# Mutational analysis of a nanobody designed against a CopG family regulator

The target was a CopG family transcriptional regulator from *Deinococcus*, possibly a single domain of it. The site was largely helical, with a short loop, and mixed hydrophobic and charged side chains.

Target sequence: MTQVKFGRHLHEKPPFEINDLTFSGLPLSLAEERRLATSGEGETEADLMNAVLDALAEVLNARAQGRHVDAGWLTENLAPADVEGILDYLRTGTAS

Starting nanobody: EVQLVESGGGLVQAGGSLRLSCVASGITVFFNPIAWYRQPPGNERDWVATIKLFTTEYADSVKGRFTVSRDNAKNTLYLQMNSLEPEDTATYYCWDKVNNIWGQGTLVTVSS

Backbone model:
């Protein structure tokens, strides 16, 4: 009889790359979801985007298998659609 | 403490337009994927549209007639509904998928 198990590590997805950097596919935690959900409370759209990219960098760095990234690096290396794609991957696991 | 509050519903004649609002607190409308759903009288909730950071998706039944936009300063989403049909009669809800939070809804009635 198989025991029922819980824990987000049991749902880890394949690692993924951004350019030459590799990140684990560990799903977002509830704490990370909350951090992201409150990140855009800035005064201008530029401030909102920077806050989102700072939060995304934190999430990525928790998964980094090599160098860490920051918002500046993400701005240079991600297209707008990639931000949504990474978040969808860490939530749904449909992009392999 | 995530809250979503819809408003702007009412009675409108077929062919008319309405703009619904969804005011958010505890989350931002800029980042968080938020969806519009509607529940026709006596029926299940149907997906209408979803807005994400850079993309917006629409159900085929509303594509070309409905538009979602946001005002980040007011932390508010809008649903602009044009060319309304009697079949659009429903209670309209916004939904925060990540936190699974629904608003209380706003009623739209389209008369012929």
């Amino acid at each position: 009889m198989t025991q029922v198990k819980f824990g987000r590590h049991l749902h880890e997805k394949p690692p993924f790359e951004i350019n030459d950097l590799t990140f684990s596919g560990l799903p977002l935690s509830l704490a990370e979801e909350r951090r992201l959900a409150t990140s855009g409370e800035g005064e201008t759209e530029a401030d909102l985007m920077n806050a989102v990219l700072d939060a995304l960098a934190e999430v990525l760095n928790a998964r980094a298998q090599g160098r860490h990234v920051d918002a500046g690096w993400l701005t240079e290396n991600l297209a707008p659609a990639d931000v949504e794609g990474i978040l969808d991957y860490l939530r749904t696991g449909t992009a392999s | 403490e995530v809250q979503l509050v819809e408003s702007g519903g009412g009675l409108v004649q077929a062919g008319g337009s309405l703009r619904l609002s969804c005011v958010a607190s505890g989350i931002t409308v800029f980042f968080n994927p938020i969806a519009w759903y509607r529940q026709p009288p006596g029926n299940e909730r149907d997906w209408v549209a979803t807005i994400k950071l850079f993309t917006t998706e629409y159900a085929d039944s509303v594509k070309g007639r409905f538009t979602v936009s946001r005002d980040n300063a007011k932390n508010t989403l809008y649903l602009q509904m044009n060319s309304l049909e009697p079949e659009d009669t429903a209670t309209y809800y916004c939904w925060d998928k990540v936190n699974n939070i629904w608003g209380q809804g706003t009623l739209v009635t389209v008369s012929s």

All structures and binding outcomes were predicted computationally, and none was measured. Numbering is sequential along each chain rather than by an antibody scheme, and residues belong to the nanobody unless marked as the target's. The starting design, which had no reliable pose, served as the first running best. Each candidate was made from the running best and replaced it only if predicted to bind better.

## 1. F30D/K52G/L53G

The first candidate placed an acid in CDR1 and removed two CDR2 side chains; none of the original residues had assignable contacts. Following F30D/K52G/L53G, predicted binding was reduced. The pose remained uncertain, so contacts could not explain the result.

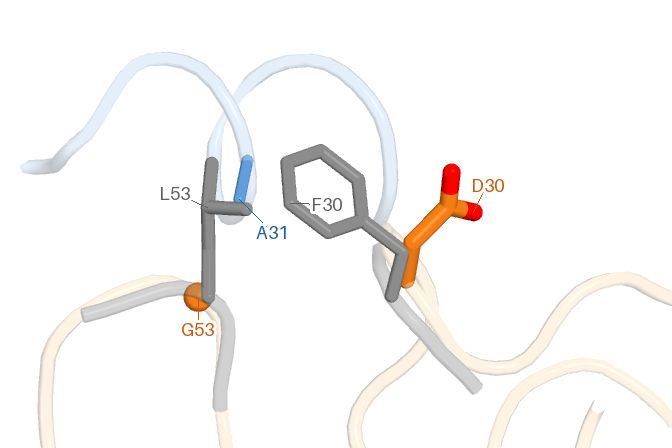
F30D and L53G near target A31, with the old binder laid onto the new pose (old side chains gray, new ones orange, target residues blue). Throughout, dashed lines are the polar contacts of just the one model drawn; the text goes by what most predictions agree on, which may be fewer bonds.

## 2. F31I

F31 in CDR1, also without known contacts, became a smaller, branched isoleucine. The predicted effect on affinity was beneficial, and F31I was carried forward. A credible pose emerged, with I31 against target A37, V52 and L87. This hydrophobic patch probably accommodated isoleucine more readily than a bulky ring.

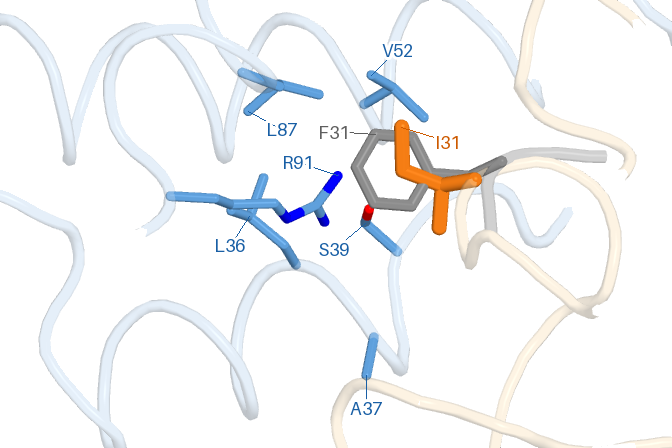
F31I with target L36, A37, S39, V52, L87 and R91.

## 3. P33Q/K52T/V98H

P33 in CDR1 had touched target R91, and V98 in CDR3 target E33. K52 in CDR2 had lain against target E84 and S96 and formed a salt bridge with target D88. Against the running best, this candidate was predicted to lose on binding, and its pose was unresolved. Threonine cannot form the salt bridge, a plausible cost, although no mutation was isolated.

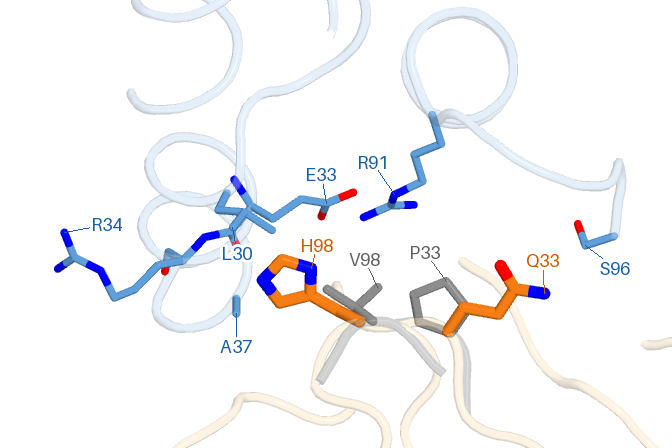
V98H and P33Q laid onto the earlier pose, near target E33, A37 and R91.

## 4. I27A

I27 in CDR1 had only grazed target A37. Following I27A, predicted binding was greatly reduced, and the nanobody could no longer be placed reliably. So slight a contact did not explain the loss; isoleucine may instead have supported the shape of the loop.

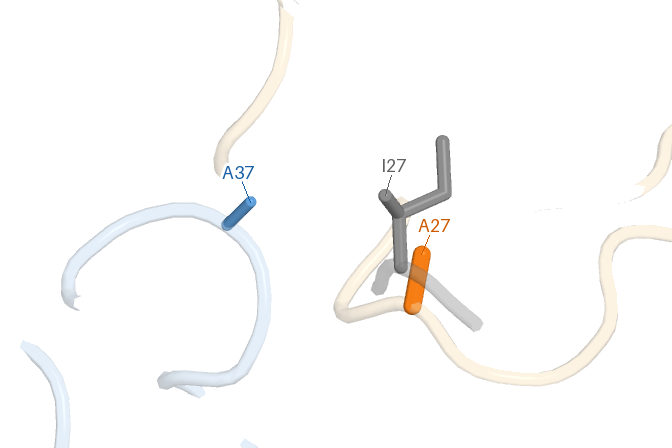
I27A laid onto the earlier pose, beside target A37.

## 5. T55A

T55 in CDR2 had rested against target E84 and hydrogen-bonded to it through both backbone and side chain. The expected effect of T55A on affinity was detrimental, leaving no dependable pose. Alanine lacks a hydroxyl and offers less packing surface, which probably loosened the hold on the glutamate.

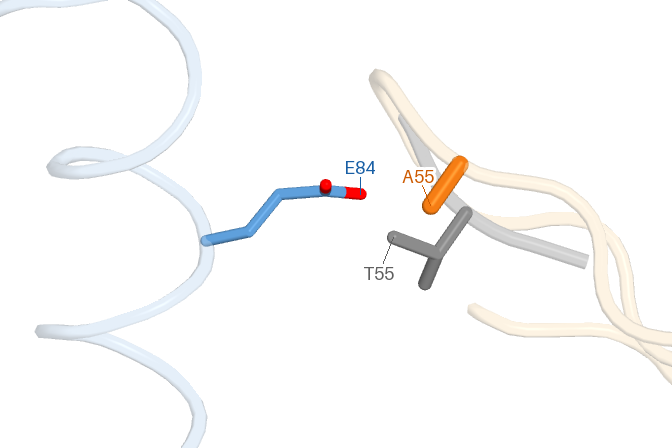
T55A beside target E84.

## 6. F54W

F54 in CDR2 had contacted target M49 and P80, while its backbone hydrogen-bonded to target E84. Against the running best, F54W was predicted to bind less well. Its placement was uncertain, but the larger indole may have crowded this surface.

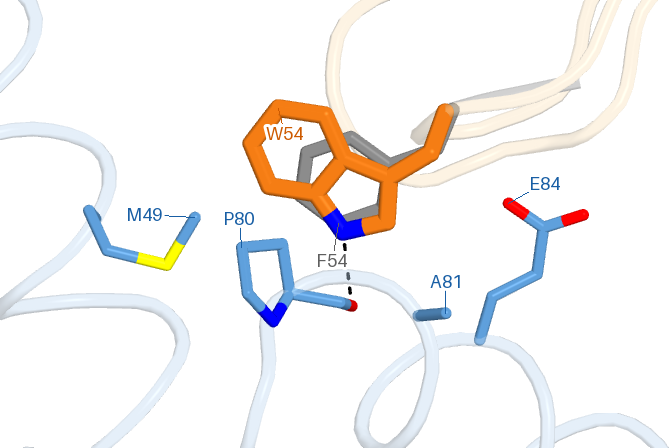
F54W with target M49, P80, A81 and E84.

## 7. T28D/F30V/I31Q

In CDR1, T28 had hydrogen-bonded to the backbone of target A37 and S39 and touched target T38 and E41. F30 had covered target L48, M49 and V52, and I31 target A37, V52 and L87. Following T28D/F30V/I31Q, modelled binding fell sharply, and no clear pose remained. An acid near target E41, a smaller residue at 30 and a polar amide at 31 could each have contributed.

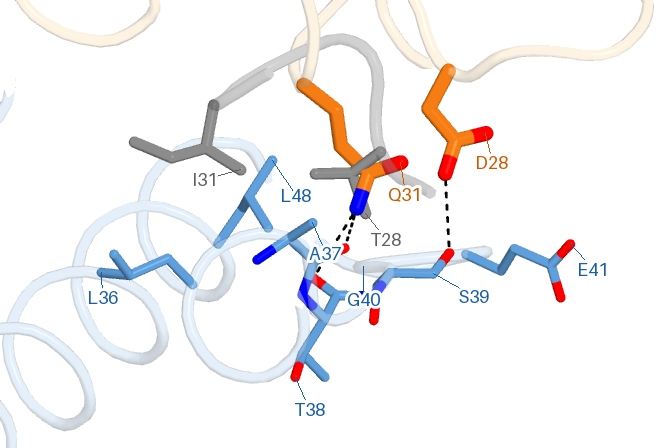
I31Q and T28D near target A37, T38, S39 and E41.

## 8. N32D/T55S/V98A

N32 in CDR1 had touched target A37 and hydrogen-bonded to its backbone. T55 had held target E84, and V98 had met target E33. The predicted effect on affinity was strongly detrimental, with the pose left undefined. Aspartate lacks the hydrogen-bond donor of asparagine, and the other mutations trimmed packing surface, but their shares could not be separated.

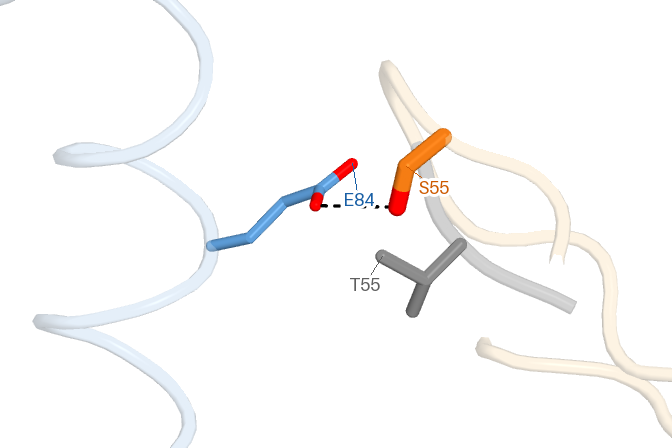
T55S beside target E84.

## 9. F30L

Leucine replaced the ring that had covered target L48, M49 and V52. Against the running best, F30L was expected to lose on binding and gave no trustworthy pose. Hydrophobicity alone seemed insufficient, perhaps because leucine lacks a broad, flat face.

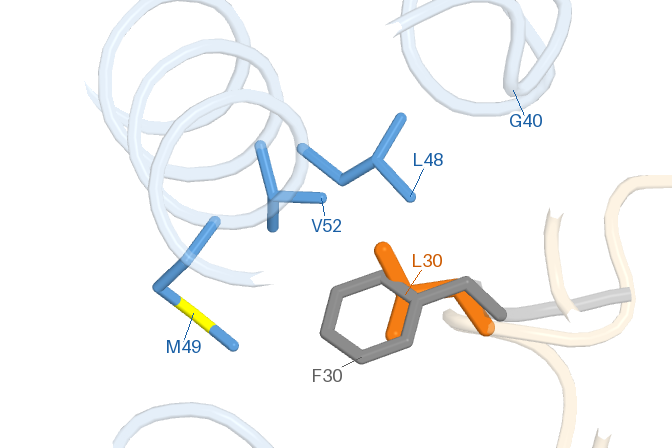
F30L with target G40, L48, M49 and V52.

## 10. F30H

Histidine offered a smaller, polar ring in place of F30 on target L48, M49 and V52. Following F30H, predicted binding was reduced, although a pose persisted.

H30 hydrogen-bonded to the backbone of target S39 but, of the three hydrophobic partners, kept only target L48. Elsewhere, F54 took over contact with target V83 from L53, framework N72 hydrogen-bonded to target E45, and N32 lost its hold on target A37. The new bonds apparently did not repay these losses.

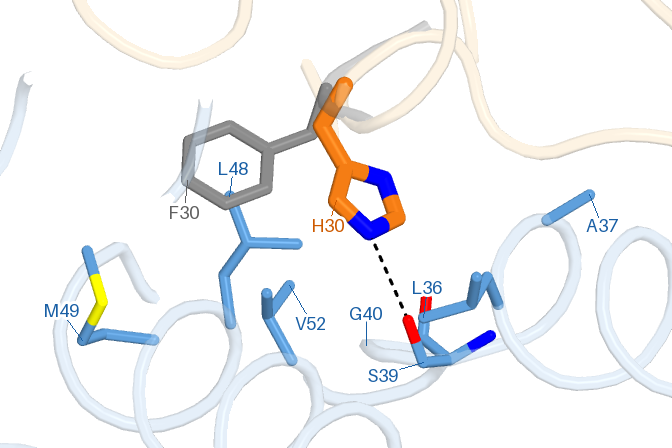
F30H with target S39, L48, M49 and V52.

## 11. I31G/F54Y/T55G

I31 had contacted target A37, V52 and L87, F54 target M49 and P80, and both F54 and T55 target E84. The computed effect on affinity was detrimental, and the pose became doubtful. The glycines removed contacting side chains and may have loosened both loops, so tyrosine could not be judged separately.

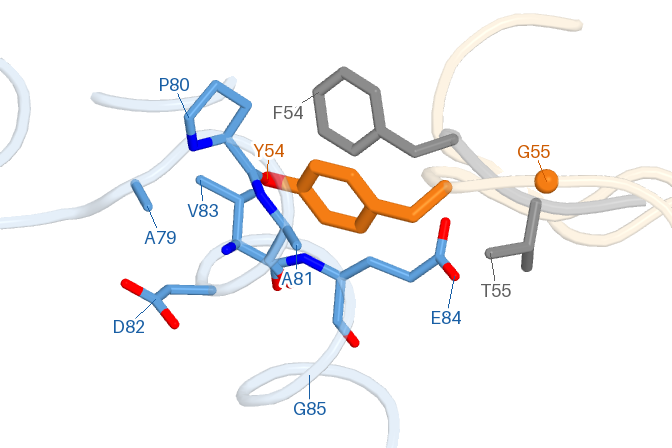
F54Y and T55G laid onto the earlier pose, along target residues A79 to G85.

## 12. I27W/F54K/T55Y

I27 had brushed target A37, F54 had lain on target M49 and P80, and both F54 and T55 had bonded to target E84. Against the running best, this candidate was predicted to lose by a wide margin. No convincing pose was found. Added bulk at 27 and 55, or a charge on the hydrophobic surface at 54, may have been responsible.

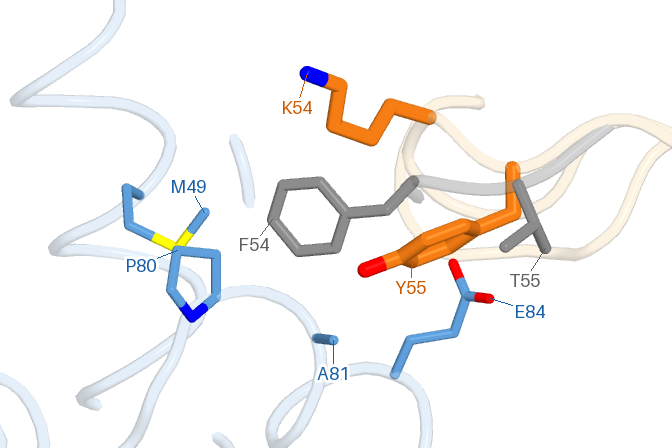
F54K and T55Y laid onto the earlier pose, near target M49, P80, A81 and E84.

## 13. F30I

Isoleucine replaced F30 over target L48, M49 and V52. Following F30I, predicted binding was weakened, and the pose was not secure. Like leucine, isoleucine probably could not reproduce the packing of the ring.

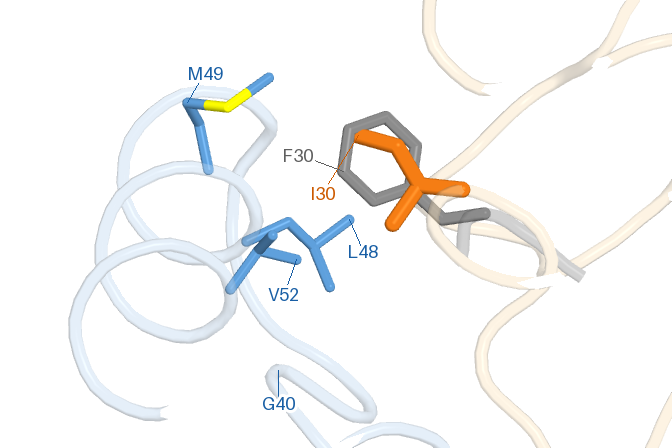
F30I with target G40, L48, M49 and V52.

## 14. F30M

Methionine brought a long, flexible chain to the position facing target L48, M49 and V52. The expected effect on affinity was detrimental, without a settled pose. Reach apparently did not substitute for a rigid aromatic face.

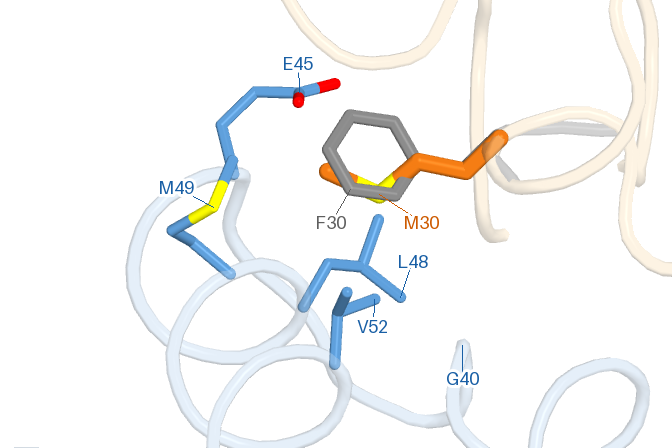
F30M with target G40, E45, L48, M49 and V52.

## 15. N32F

N32 had touched target A37 and hydrogen-bonded to its backbone. Against the running best, N32F was predicted to bind more weakly, and its position on the target was unclear. A large ring with no hydrogen-bonding group may have fitted poorly beside the target backbone.

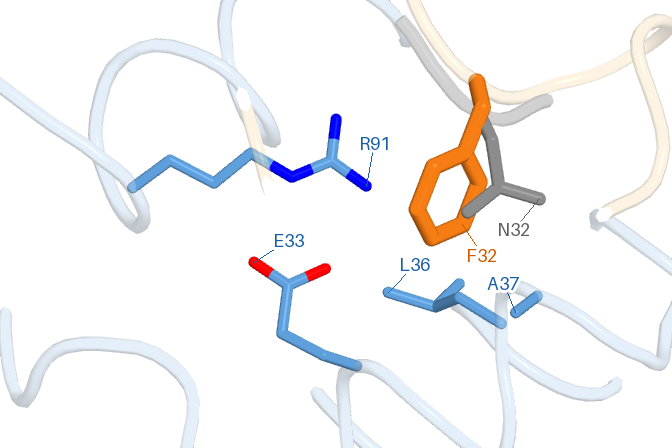
N32F with target E33, L36, A37 and R91.

## 16. F54L

Leucine replaced F54, which had contacted target M49 and P80 and bonded to target E84 through its backbone. Following F54L, predicted binding was enhanced, and the mutation joined F31I in the running best. L54 kept the backbone bond and the contact with target P80, while exchanging target M49 for A81. Together with F54W, this suggested that a compact hydrophobic side chain fitted best.

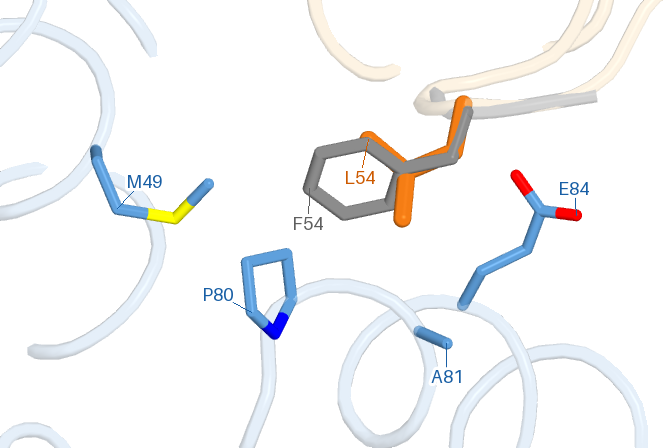
F54L with target M49, P80, A81 and E84.

## 17. F30Y/N32Q/V98I

F30 had covered target L48, M49 and V52, N32 had bonded to the backbone of target A37, and V98 had touched target E33. The predicted effect on affinity was strongly beneficial, and all three mutations were retained.

Y30 kept the hydrophobic contacts and added packing and a hydrogen bond with target E45. Q32 still touched target A37 without the hydrogen bond, I98 reached target R91 as well as E33, and I31 lost contact with target L87. Adding a hydroxyl while preserving the ring was a plausible source of the gain, but no mutation was tested alone.

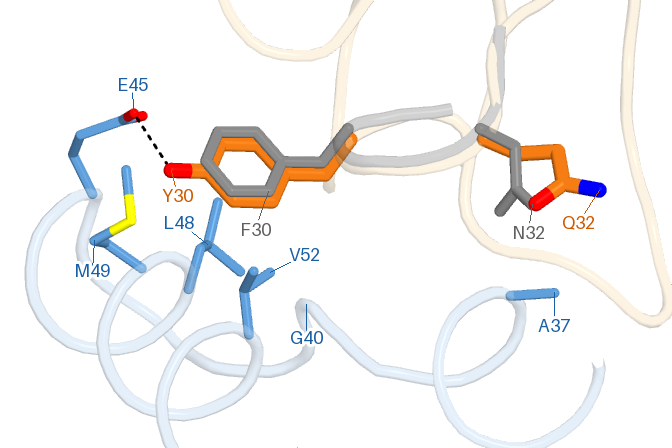
F30Y and N32Q with target A37, G40, E45, L48, M49 and V52.

## The resulting design and the preferences of the target

The best design overall, F30Y/F31I/N32Q/F54L/V98I, had a confidently modelled interface and was predicted to bind far better than the start.

Final sequence: EVQLVESGGGLVQAGGSLRLSCVASGITVYIQPIAWYRQPPGNERDWVATIKLLTTEYADSVKGRFTVSRDNAKNTLYLQMNSLEPEDTATYYCWDKINNIWGQGTLVTVSS

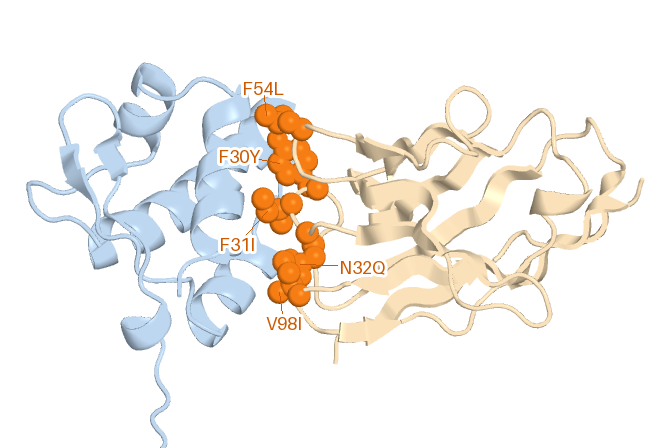
The final complex, with the target pale blue, the nanobody pale orange and the mutated side chains as orange spheres.

CDR1 and CDR2 carried most of the interface. In CDR1, the predictions favored a six-membered aromatic ring at 30 over target L48, M49 and V52, with tyrosine also bonding to target E45, and isoleucine at 27 and 31. The best design also had T28 bonded to the target backbone and an amide at 32 beside target A37.

In CDR2, they favored leucine at 54 against target P80 and A81, and threonine at 55 to hold target E84. K52, paired with target D88, and L53, on target M49 and V83, were retained but never varied alone. Framework N72 on target L48 and CDR3 I98 on target E33 and R91 completed the interface.

The predictions argued against aliphatic residues or histidine at 30, phenylalanine at 31 or 32, tryptophan at 54, and alanine at 27 or 55.